User: What surface does this minibinder cover on its target, 8-oxo-dGTP diphosphatase from Gammaproteobacteria?

Target: MLHVAVAIIKNPNHEVLVALRPPGSHQGNLWEFPGGKLESGETVFSALQREIHEEIGLRVRKAYPFIKIQHDYGDKQVLLDVWQVTEFDGEVSGREGQKIQWLAPAGMNYCQFPKANHRIISLLQLSTQMAITPQFEVFSQLSAYLGSFERPDAQAVQIRQKQLNHDQLLDWTHRSLNILGGLGPRLILNGPLTLEKDLPPKVGLHLTSIELGRLQASVGERLRLVGCSCHSSQELIKAEALGFDYALLSPVAPTGKYSDKSLLGWSGFEELAATVSLPVYALGGMKPSDLRLALARGAAGIAGVGGFVKTAE

Starting binder: MTAEELIEGLDDEAKMVIRWWVEDYKESGDEELRAEAYYFLRHMQGFSEKEARQIIEYLFSRFD

Here is the predicted structure of the unmutated complex.
């Protein structure tokens, strides 16, 4: 198994450093994250330091393990050992003649990166807070809602409009994307997988637990962020096995509706979430103030309808 | 096993990154750092839920 150190390097604007693979190389003309193969006897951190200095000219002082990704190219297996660099010295330069760019996670298109890196893109596009839209009667209400986010690049919004048909869901989604441009929150459409063909690649897709239950095919080969709703360890295990990028696990706490038999509580959430490596968001009765507790209990973040949007003062 | 004994069993690189997480948490109070360390212990180092929680509480509770 080939062991490769991969660096996630961010600037103060939360943009990530990417490099263009040379034409004629393996997977040429695709963007990649800087890194390289471990040499005999190297630790991952040492390999990261050496490769980043050679390629980019930076001296890495501090970095953290982020995720390990095993990828099968058919004729060889690769372990991508991905670390997030948090402290470095020096000026960024393409020391090997490669083009380099700072790119916001929301601007990353999967088709511009090797398949092995798609999981990294998905994780970079996740945030610790996921807002789910309330039910709206007209598009202008959704438009106003989307404009209410103070820090839009740090949040994701799931468009969930149960009363709309497929054409209306697609229409509202396209109009929302156009209004936000490249600076809005990450959009995720709650709808059936059949909508994927007409959905812009930058928009994620969120499946219900019913749709997860019917699904037999992997979603890990898709060129977009795909998540689902889960209520049990069986659903979480299935979601991970089928290659979903995240799951919402609910209900954790009371929502103001009666549900006397199905509340997980934080202990139940933690126990179920621990069965998978998939990012799991806590849903059901969540407020922004719950984020600290959710993170301490192993959540990737929290999701909810109310209380996630800053209102005007 | 005690949290100290569990930590002693880690290799040098793992001990290094855990020390960095604790230091940065002490300076910032950022709960994402605590969550990252927990994920690392559970899913990259193979500790049980109980063991990872024990280590995290031992290392991170001293700053509250």
């Amino acid at each position: 198994m080939l062991h490769v150190a991969v660096a996630i390097i961010k600037n103060p604007n939360h943009e990530v450093l990417v490099a263009l693979r040379p034409p004629g190389s393996h997977q040429g003309n695709l963007w990649e994250f800087p890194g390289g193969k471990l040499e005999s006897g190297e630790t991952v951190f040492s390999a990261l330091q050496r490769e980043i200095h050679e390629e980019i000219g930076l001296r890495v002082r501090k970095a953290y393990p982020f995720i390990k990704i095993q990828h099968d190219y058919g004729d060889k297996q690769v372990l991508l050992d991905v670390w997030q660099v948090t402290e470095f010295d020096g000026e960024v330069s393409g020391r090997e003649g490669q083009k380099i760019q700072w790119l916001a996670p929301a601007g990353m298109n999967y088709c511009q990166f090797p398949k092995a890196n798609h999981r990294i893109i998905s994780l970079l596009q996740l945030s610790t807070q996921m807002a789910i839209t309330p039910q709206f009667e007209v598009f202008s209400q959704l438009s106003a809602y989307l404009g209410s986010f103070e820090r839009p690049d740090a949040q994701a919004v799931q468009i969930r409009q149960k009363q709309l048909n497929h054409d209306q869901l697609l229409d509202w989604t396209h109009r929302s994307l156009n209004i936000l441009g490249g600076l809005g929150p990450r959009l995720i459409l709650n709808g059936p997988l059949t909508l994927e063909k007409d959905l812009p690649p930058k928009v994620g897709l969120h499946l219900t637990s019913i749709e997860l239950g019917r699904l037999q095919a992997s979603v890990g080969e898709r060129l977009r962020l795909v998540g689902c709703s889960c209520h049990s360890s069986q659903e979480l295990i299935k979601a991970e096995a089928l290659g979903f990028d995240y799951a919402l696990l609910s209900p954790v706490a009371p929502t103001g509706k009666y549900s006397d038999k199905s509340l997980l509580g934080w202990s139940g959430f933690e126990e179920l979430a621990a069965t998978v490596s998939l990012p799991v968001y806590a849903l059901g009765g969540m407020k922004p103030s719950d984020l600290r507790l959710a993170l301490a209990r192993g959540a990737a973040g929290i999701a909810g309808v109310g209380g996630f949007v800053k209102t005007a003062e | 096993m005690t949290a100290e004994e569990l930590i002693e069993g880690l290799d040098d690189e793992a001990k290094m990154v855990i020390r960095w997480w604790v230091e940065d948490y002490k300076e910032s109070g950022d709960e994402e750092l605590r969550a990252e360390a927990y994920y690392f212990l559970r899913h990259m180092q193979g500790f049980s839920e109980k063991e990872a929680r024990q280590i995290i509480e031992y290392l991170f509770s001293r700053f509250d």

Model: It covers adjoining patches. One includes the target's Phe45, Trp83 and the strand around Tyr64 and Pro65, and mainly faces binder helix 2. The other, largely helical, includes Glu270, Ala274, Arg292 and Leu295 and faces helices 3 and 4. All structures and binding effects here are computed, not measured.

User: What does E13V do to the binder?

Model: Glu13 hydrogen-bonds to the target's Thr43 and the backbone of Val44 and Phe45, and rests against Trp83. With valine, predicted binding is far weaker. No reliable placement emerges, probably because valine's side chain cannot form those bonds.

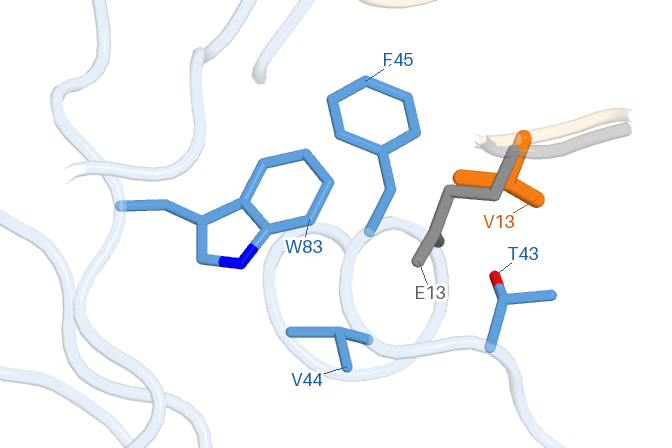
E13V overlaid on the earlier pose, with the old side chain gray, the new one orange, and target Thr43, Val44, Phe45 and Trp83 blue. Each close-up shows one of several predicted models, with close polar atoms joined by dashes; a bond that most other predictions lack is treated as absent in the text.

User: And A35G?

Model: Ala35, in helix 3, leans on target Leu295. Predicted binding stays about the same, so the starting design remains the current lead. Glycine only grazes Leu295, while binder Asp64 gains packing against target Arg292; the lost methyl seems to matter little.

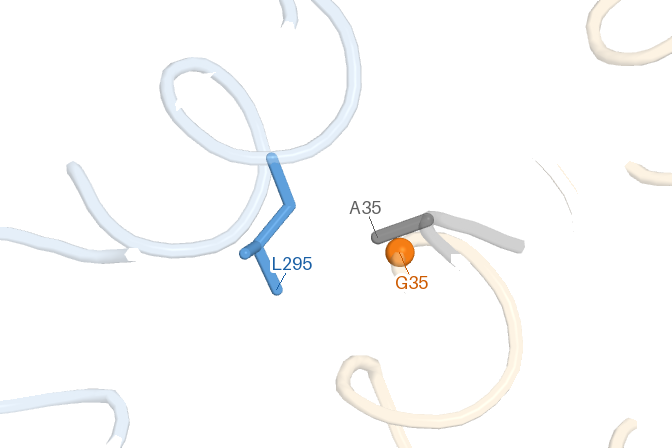
A35G beside target Leu295.

User: What about E13R?

Model: This again replaces the glutamate bonded to target Thr43, Val44 and Phe45. Predicted binding is much weaker, with no trustworthy pose. Backbone amides at the start of a helix welcome a negative hydrogen-bond acceptor, which may be why neither arginine nor valine serves.

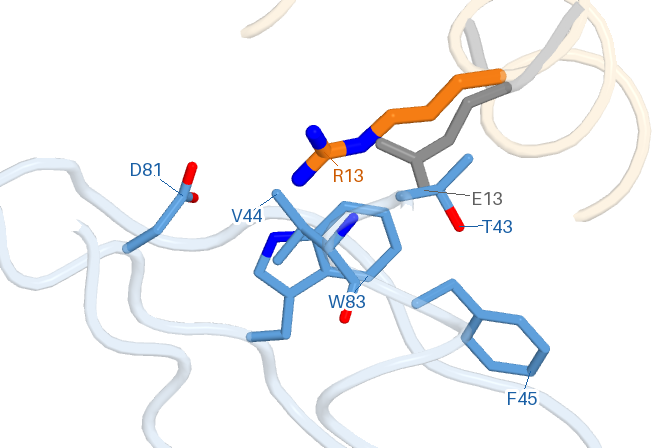
E13R overlaid on the earlier pose, near target Thr43, Val44, Phe45, Asp81 and Trp83.

User: How does W21Y/E49Y fare?

Model: Trp21 touches target Tyr64 and Pro65, with a backbone hydrogen bond to Tyr64, while Glu49 in helix 4 lies against target Glu270. This variant has stronger predicted binding and becomes the current lead. Tyr21 keeps the Tyr64 interactions but loses Pro65, and Tyr49 covers Glu270 and Ala274. Relieving repulsion between the glutamates plausibly helps, though the mutations' effects are not separated.

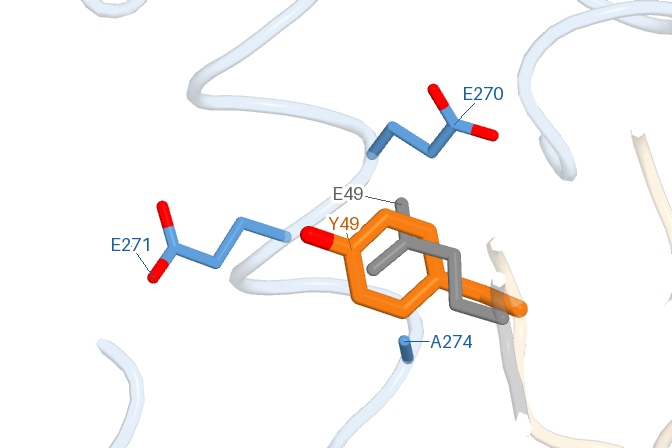
E49Y with target Glu270, Glu271 and Ala274.

User: What happens with Y25W/E31M?

Model: Tyr25 has no lasting target contact, and Glu31 forms a salt bridge with target Arg292. Binding is predicted to be weaker than the current lead's. Trp25 finds no steady partner, and Met31 touches Arg292 without pairing charges. The lost bridge may contribute, but so may the bulky tryptophan.

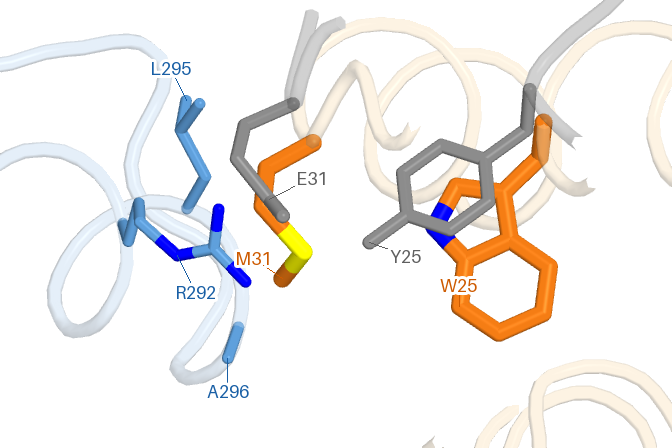
Y25W/E31M with target Arg292, Leu295 and Ala296.

User: And M44F/R53N?

Model: Met44 nestles against target Pro65, Phe66 and Ile67. Arg53 makes a salt bridge to target Glu270, close to the similarly charged Arg297. The pair weakens predicted binding. Phe44 also reaches Lys68, while Asn53 makes only a hydrogen bond to Glu270, so giving up the charge pair is a possible cause.

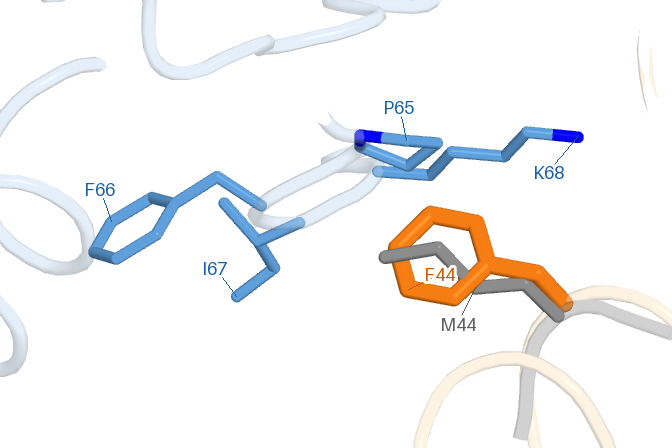
M44F against target Pro65, Phe66, Ile67 and Lys68.

User: What does Y49N do?

Model: Tyr49 lies across target Glu270 and Ala274. With asparagine, predicted binding is weaker. The same neighbors remain in contact, so the explanation is uncertain, but a broad ring probably covers them better than a small amide.

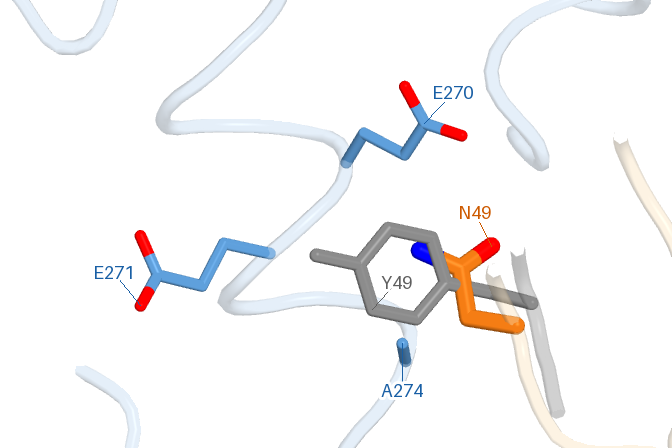
Y49N with target Glu270, Glu271 and Ala274.

User: How about E31P?

Model: Glu31, early in helix 3, is the salt-bridge partner of target Arg292. Predicted binding gets stronger, and the mutation joins the current lead. Pro31 touches both Arg292 and Leu295, and the binder's Tyr25 and Gly29 backbone now hydrogen-bond to Arg292. Proline often suits a helix's first turn and may settle the neighboring loop. The salt bridge therefore appears replaceable.

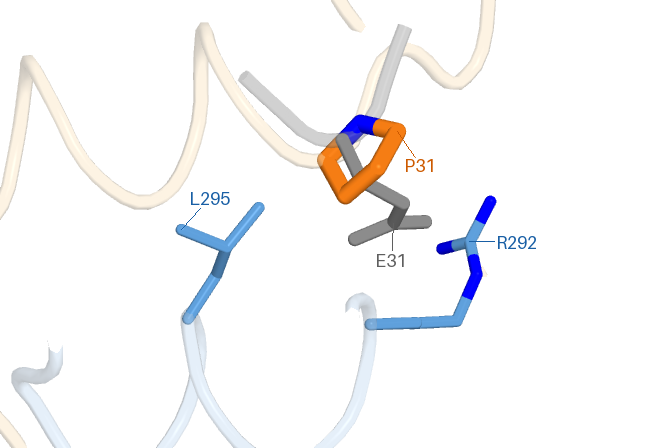
E31P beside target Arg292 and Leu295.

User: What comes of M44F/S61G/F63V?

Model: Met44 contacts target Pro65, Phe66 and Ile67, while Ser61 and Phe63 in the binder's tail have no consistent partners. The prediction is stronger binding, making this the current lead. Phe44 adds Lys68, Gly61 stays free, and Val63 tucks against target Arg292, Leu293 and Ala296. The tail's new nonpolar contact may help, but no mutation can take sole credit, especially as M44F also appears in a variant predicted to bind more weakly.

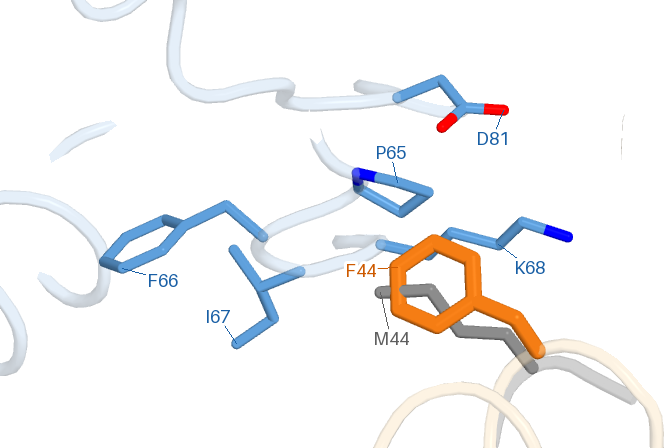
M44F with target Pro65, Phe66, Ile67, Lys68 and Asp81.

User: And F44Y?

Model: Phe44 lies along the target strand from Pro65 to Lys68. Predicted binding is essentially unchanged, so phenylalanine stays. Tyr44 loses Phe66 but hydrogen-bonds to target Asp81 and the backbone of Ile67 and Val82. Those bonds may merely repay the cost of taking a hydroxyl out of water.

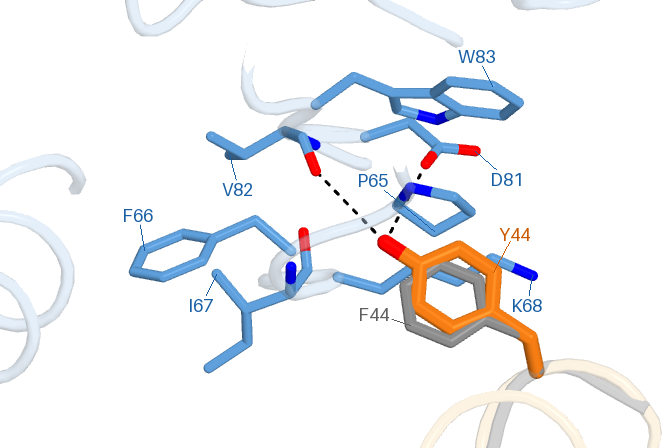
F44Y among target Pro65, Phe66, Ile67, Lys68, Asp81, Val82 and Trp83.

User: What about Y39F/F40D?

Model: Tyr39 brushes target Phe66, Ile67 and Ser277, and Phe40 presses on Pro65. Far weaker binding is predicted. The binder shifts, neither new residue holds a contact, and its Arg53 loses packing against target Glu270. Placing a charge against nonpolar Pro65 is a likely cause, although Y39F may contribute.

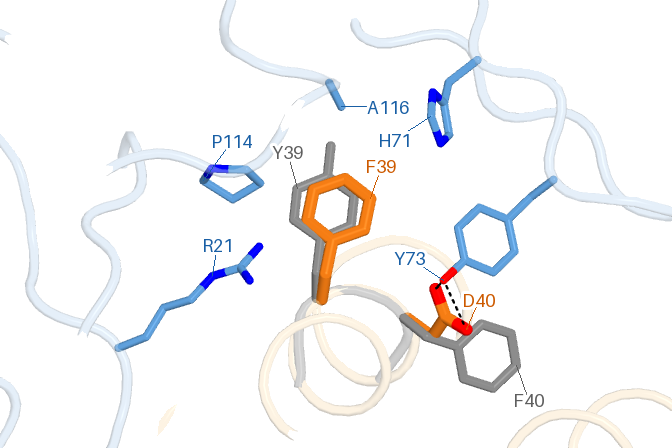
Y39F/F40D, with the old binder overlaid on the new pose, near target Arg21, His71, Tyr73, Pro114 and Ala116.

User: How does E13Y/M16G/W20A turn out?

Model: Glu13 bonds to the target around Thr43, Met16 touches Phe45, and Trp20 spans Phe45, Lys62, Ala63 and Tyr64. Predicted binding becomes much weaker, and the binder cannot be placed with confidence. Helix 2 probably loses hydrogen bonds and nonpolar bulk together, and glycine may loosen the helix itself.

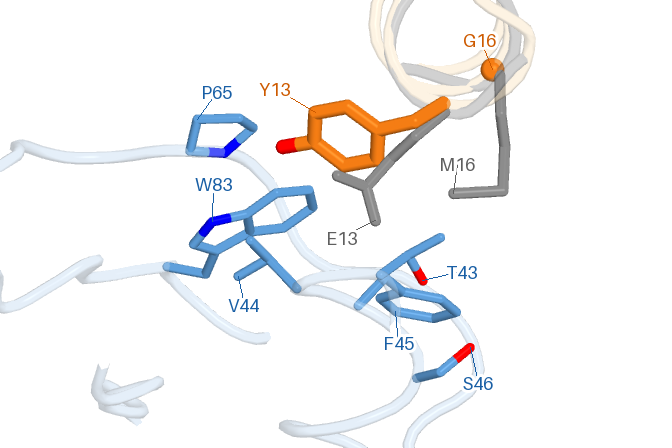
E13Y and M16G overlaid on the earlier pose, near target Thr43, Val44, Phe45, Ser46, Pro65 and Trp83.

User: And Y49W?

Model: In the current lead, Tyr49 meets target Glu270, Glu271 and Ala274. Tryptophan leaves predicted binding about level and is not kept. It touches Glu270 and Ala274 but not Glu271, suggesting that either ring gives enough cover.

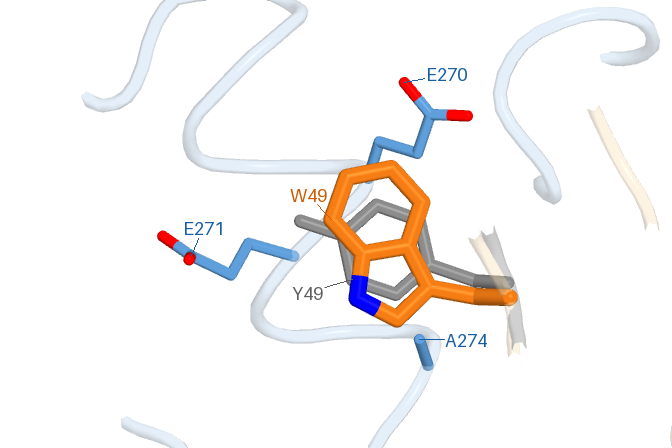
Y49W with target Glu270, Glu271 and Ala274.

User: What does Y21V/R42Y do?

Model: Tyr21 sits against target Tyr64, and Arg42 hydrogen-bonds to the backbone of target Ala274. This variant's predicted binding is far weaker. Without a dependable pose, its contacts are unknown. Valine may be too short to replace the ring, or tyrosine may fit poorly where flexible arginine does.

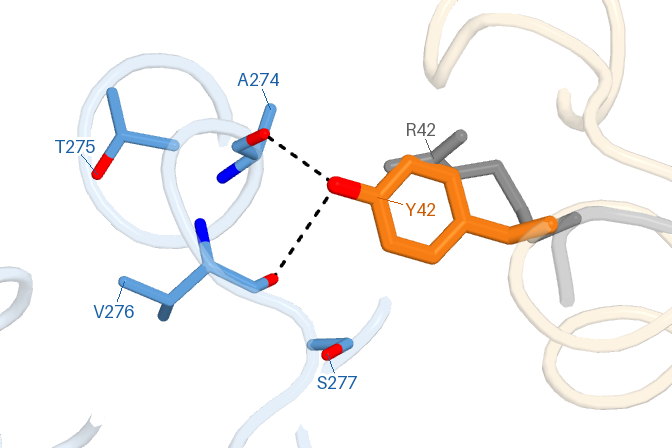
R42Y near target Ala274, Thr275, Val276 and Ser277.

User: How about V17R/Y49I?

Model: Val17 fits against target Pro65 and Trp83, while Tyr49 covers Glu270, Glu271 and Ala274. Predicted binding comes out much weaker, and the binder's position is uncertain. A long, charged arginine probably suits valine's nonpolar site badly, though losing the ring at position 49 could also cost something.

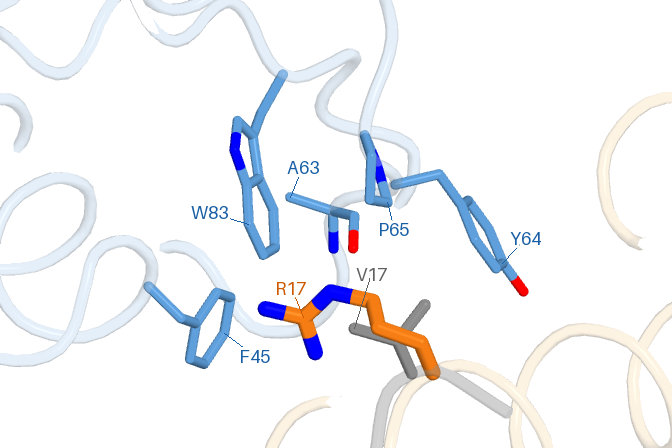
V17R near target Phe45, Ala63, Tyr64, Pro65 and Trp83.

User: And Y39F/R42W?

Model: Tyr39 lightly contacts target Phe66, Ile67 and Ser277, and Arg42 bonds to the Ala274 backbone. The result is far weaker predicted binding. Phe39 skims only Ser277, yet Trp42 keeps the bond and adds packing against Ala274. Binder Val17 also gains contact with target Tyr64, and binder His43 a hydrogen bond to Ser277. These contacts do not explain the drop.

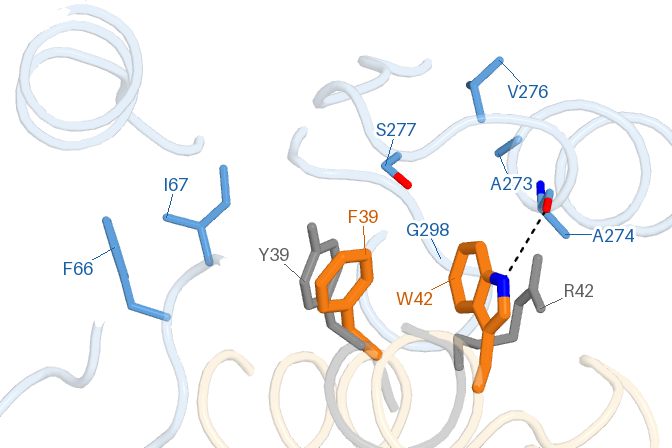
Y39F/R42W with target Phe66, Ile67, Ala273, Ala274, Val276, Ser277 and Gly298.

User: Which design is best overall?

Model: The variant carrying W21Y/E31P/M44F/E49Y/S61G/F63V, whose predicted binding is far stronger than the starting design's, with a confidently modelled interface.

Final binder: MTAEELIEGLDDEAKMVIRWYVEDYKESGDPELRAEAYYFLRHFQGFSYKEARQIIEYLFGRVD

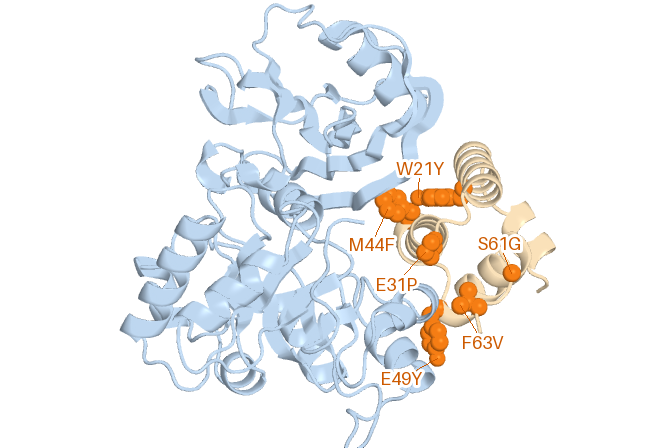
The whole final complex, with the target pale blue, the binder pale orange and side chains that differ from the start as orange spheres.

User: What does this target want from a binder?

Model: On helix 2, the predictions favor Glu13 to accept hydrogen bonds around target Thr43. They also favor keeping nonpolar Met16 and Val17 and aromatic Trp20 and Tyr21 over the target's Phe45, Tyr64, Pro65 and Trp83, though that evidence comes from combined mutations.

On helix 3, they favor proline at 31 beside target Arg292 and Leu295, and accept phenylalanine or tyrosine at 44 and alanine or glycine at 35. Combined mutations argue for retaining Tyr39, Phe40 and Arg42. Near target Glu270, an aromatic residue at binder position 49 is preferred, probably alongside positive Arg53, and Val63 may help anchor the tail.

The predictions argue against replacing Glu13 with valine or arginine, or shrinking residue 49 to asparagine. More tentatively, they disfavor charges at binder positions 17 and 40, bulky rings at 42, and an acidic side chain facing target Glu270.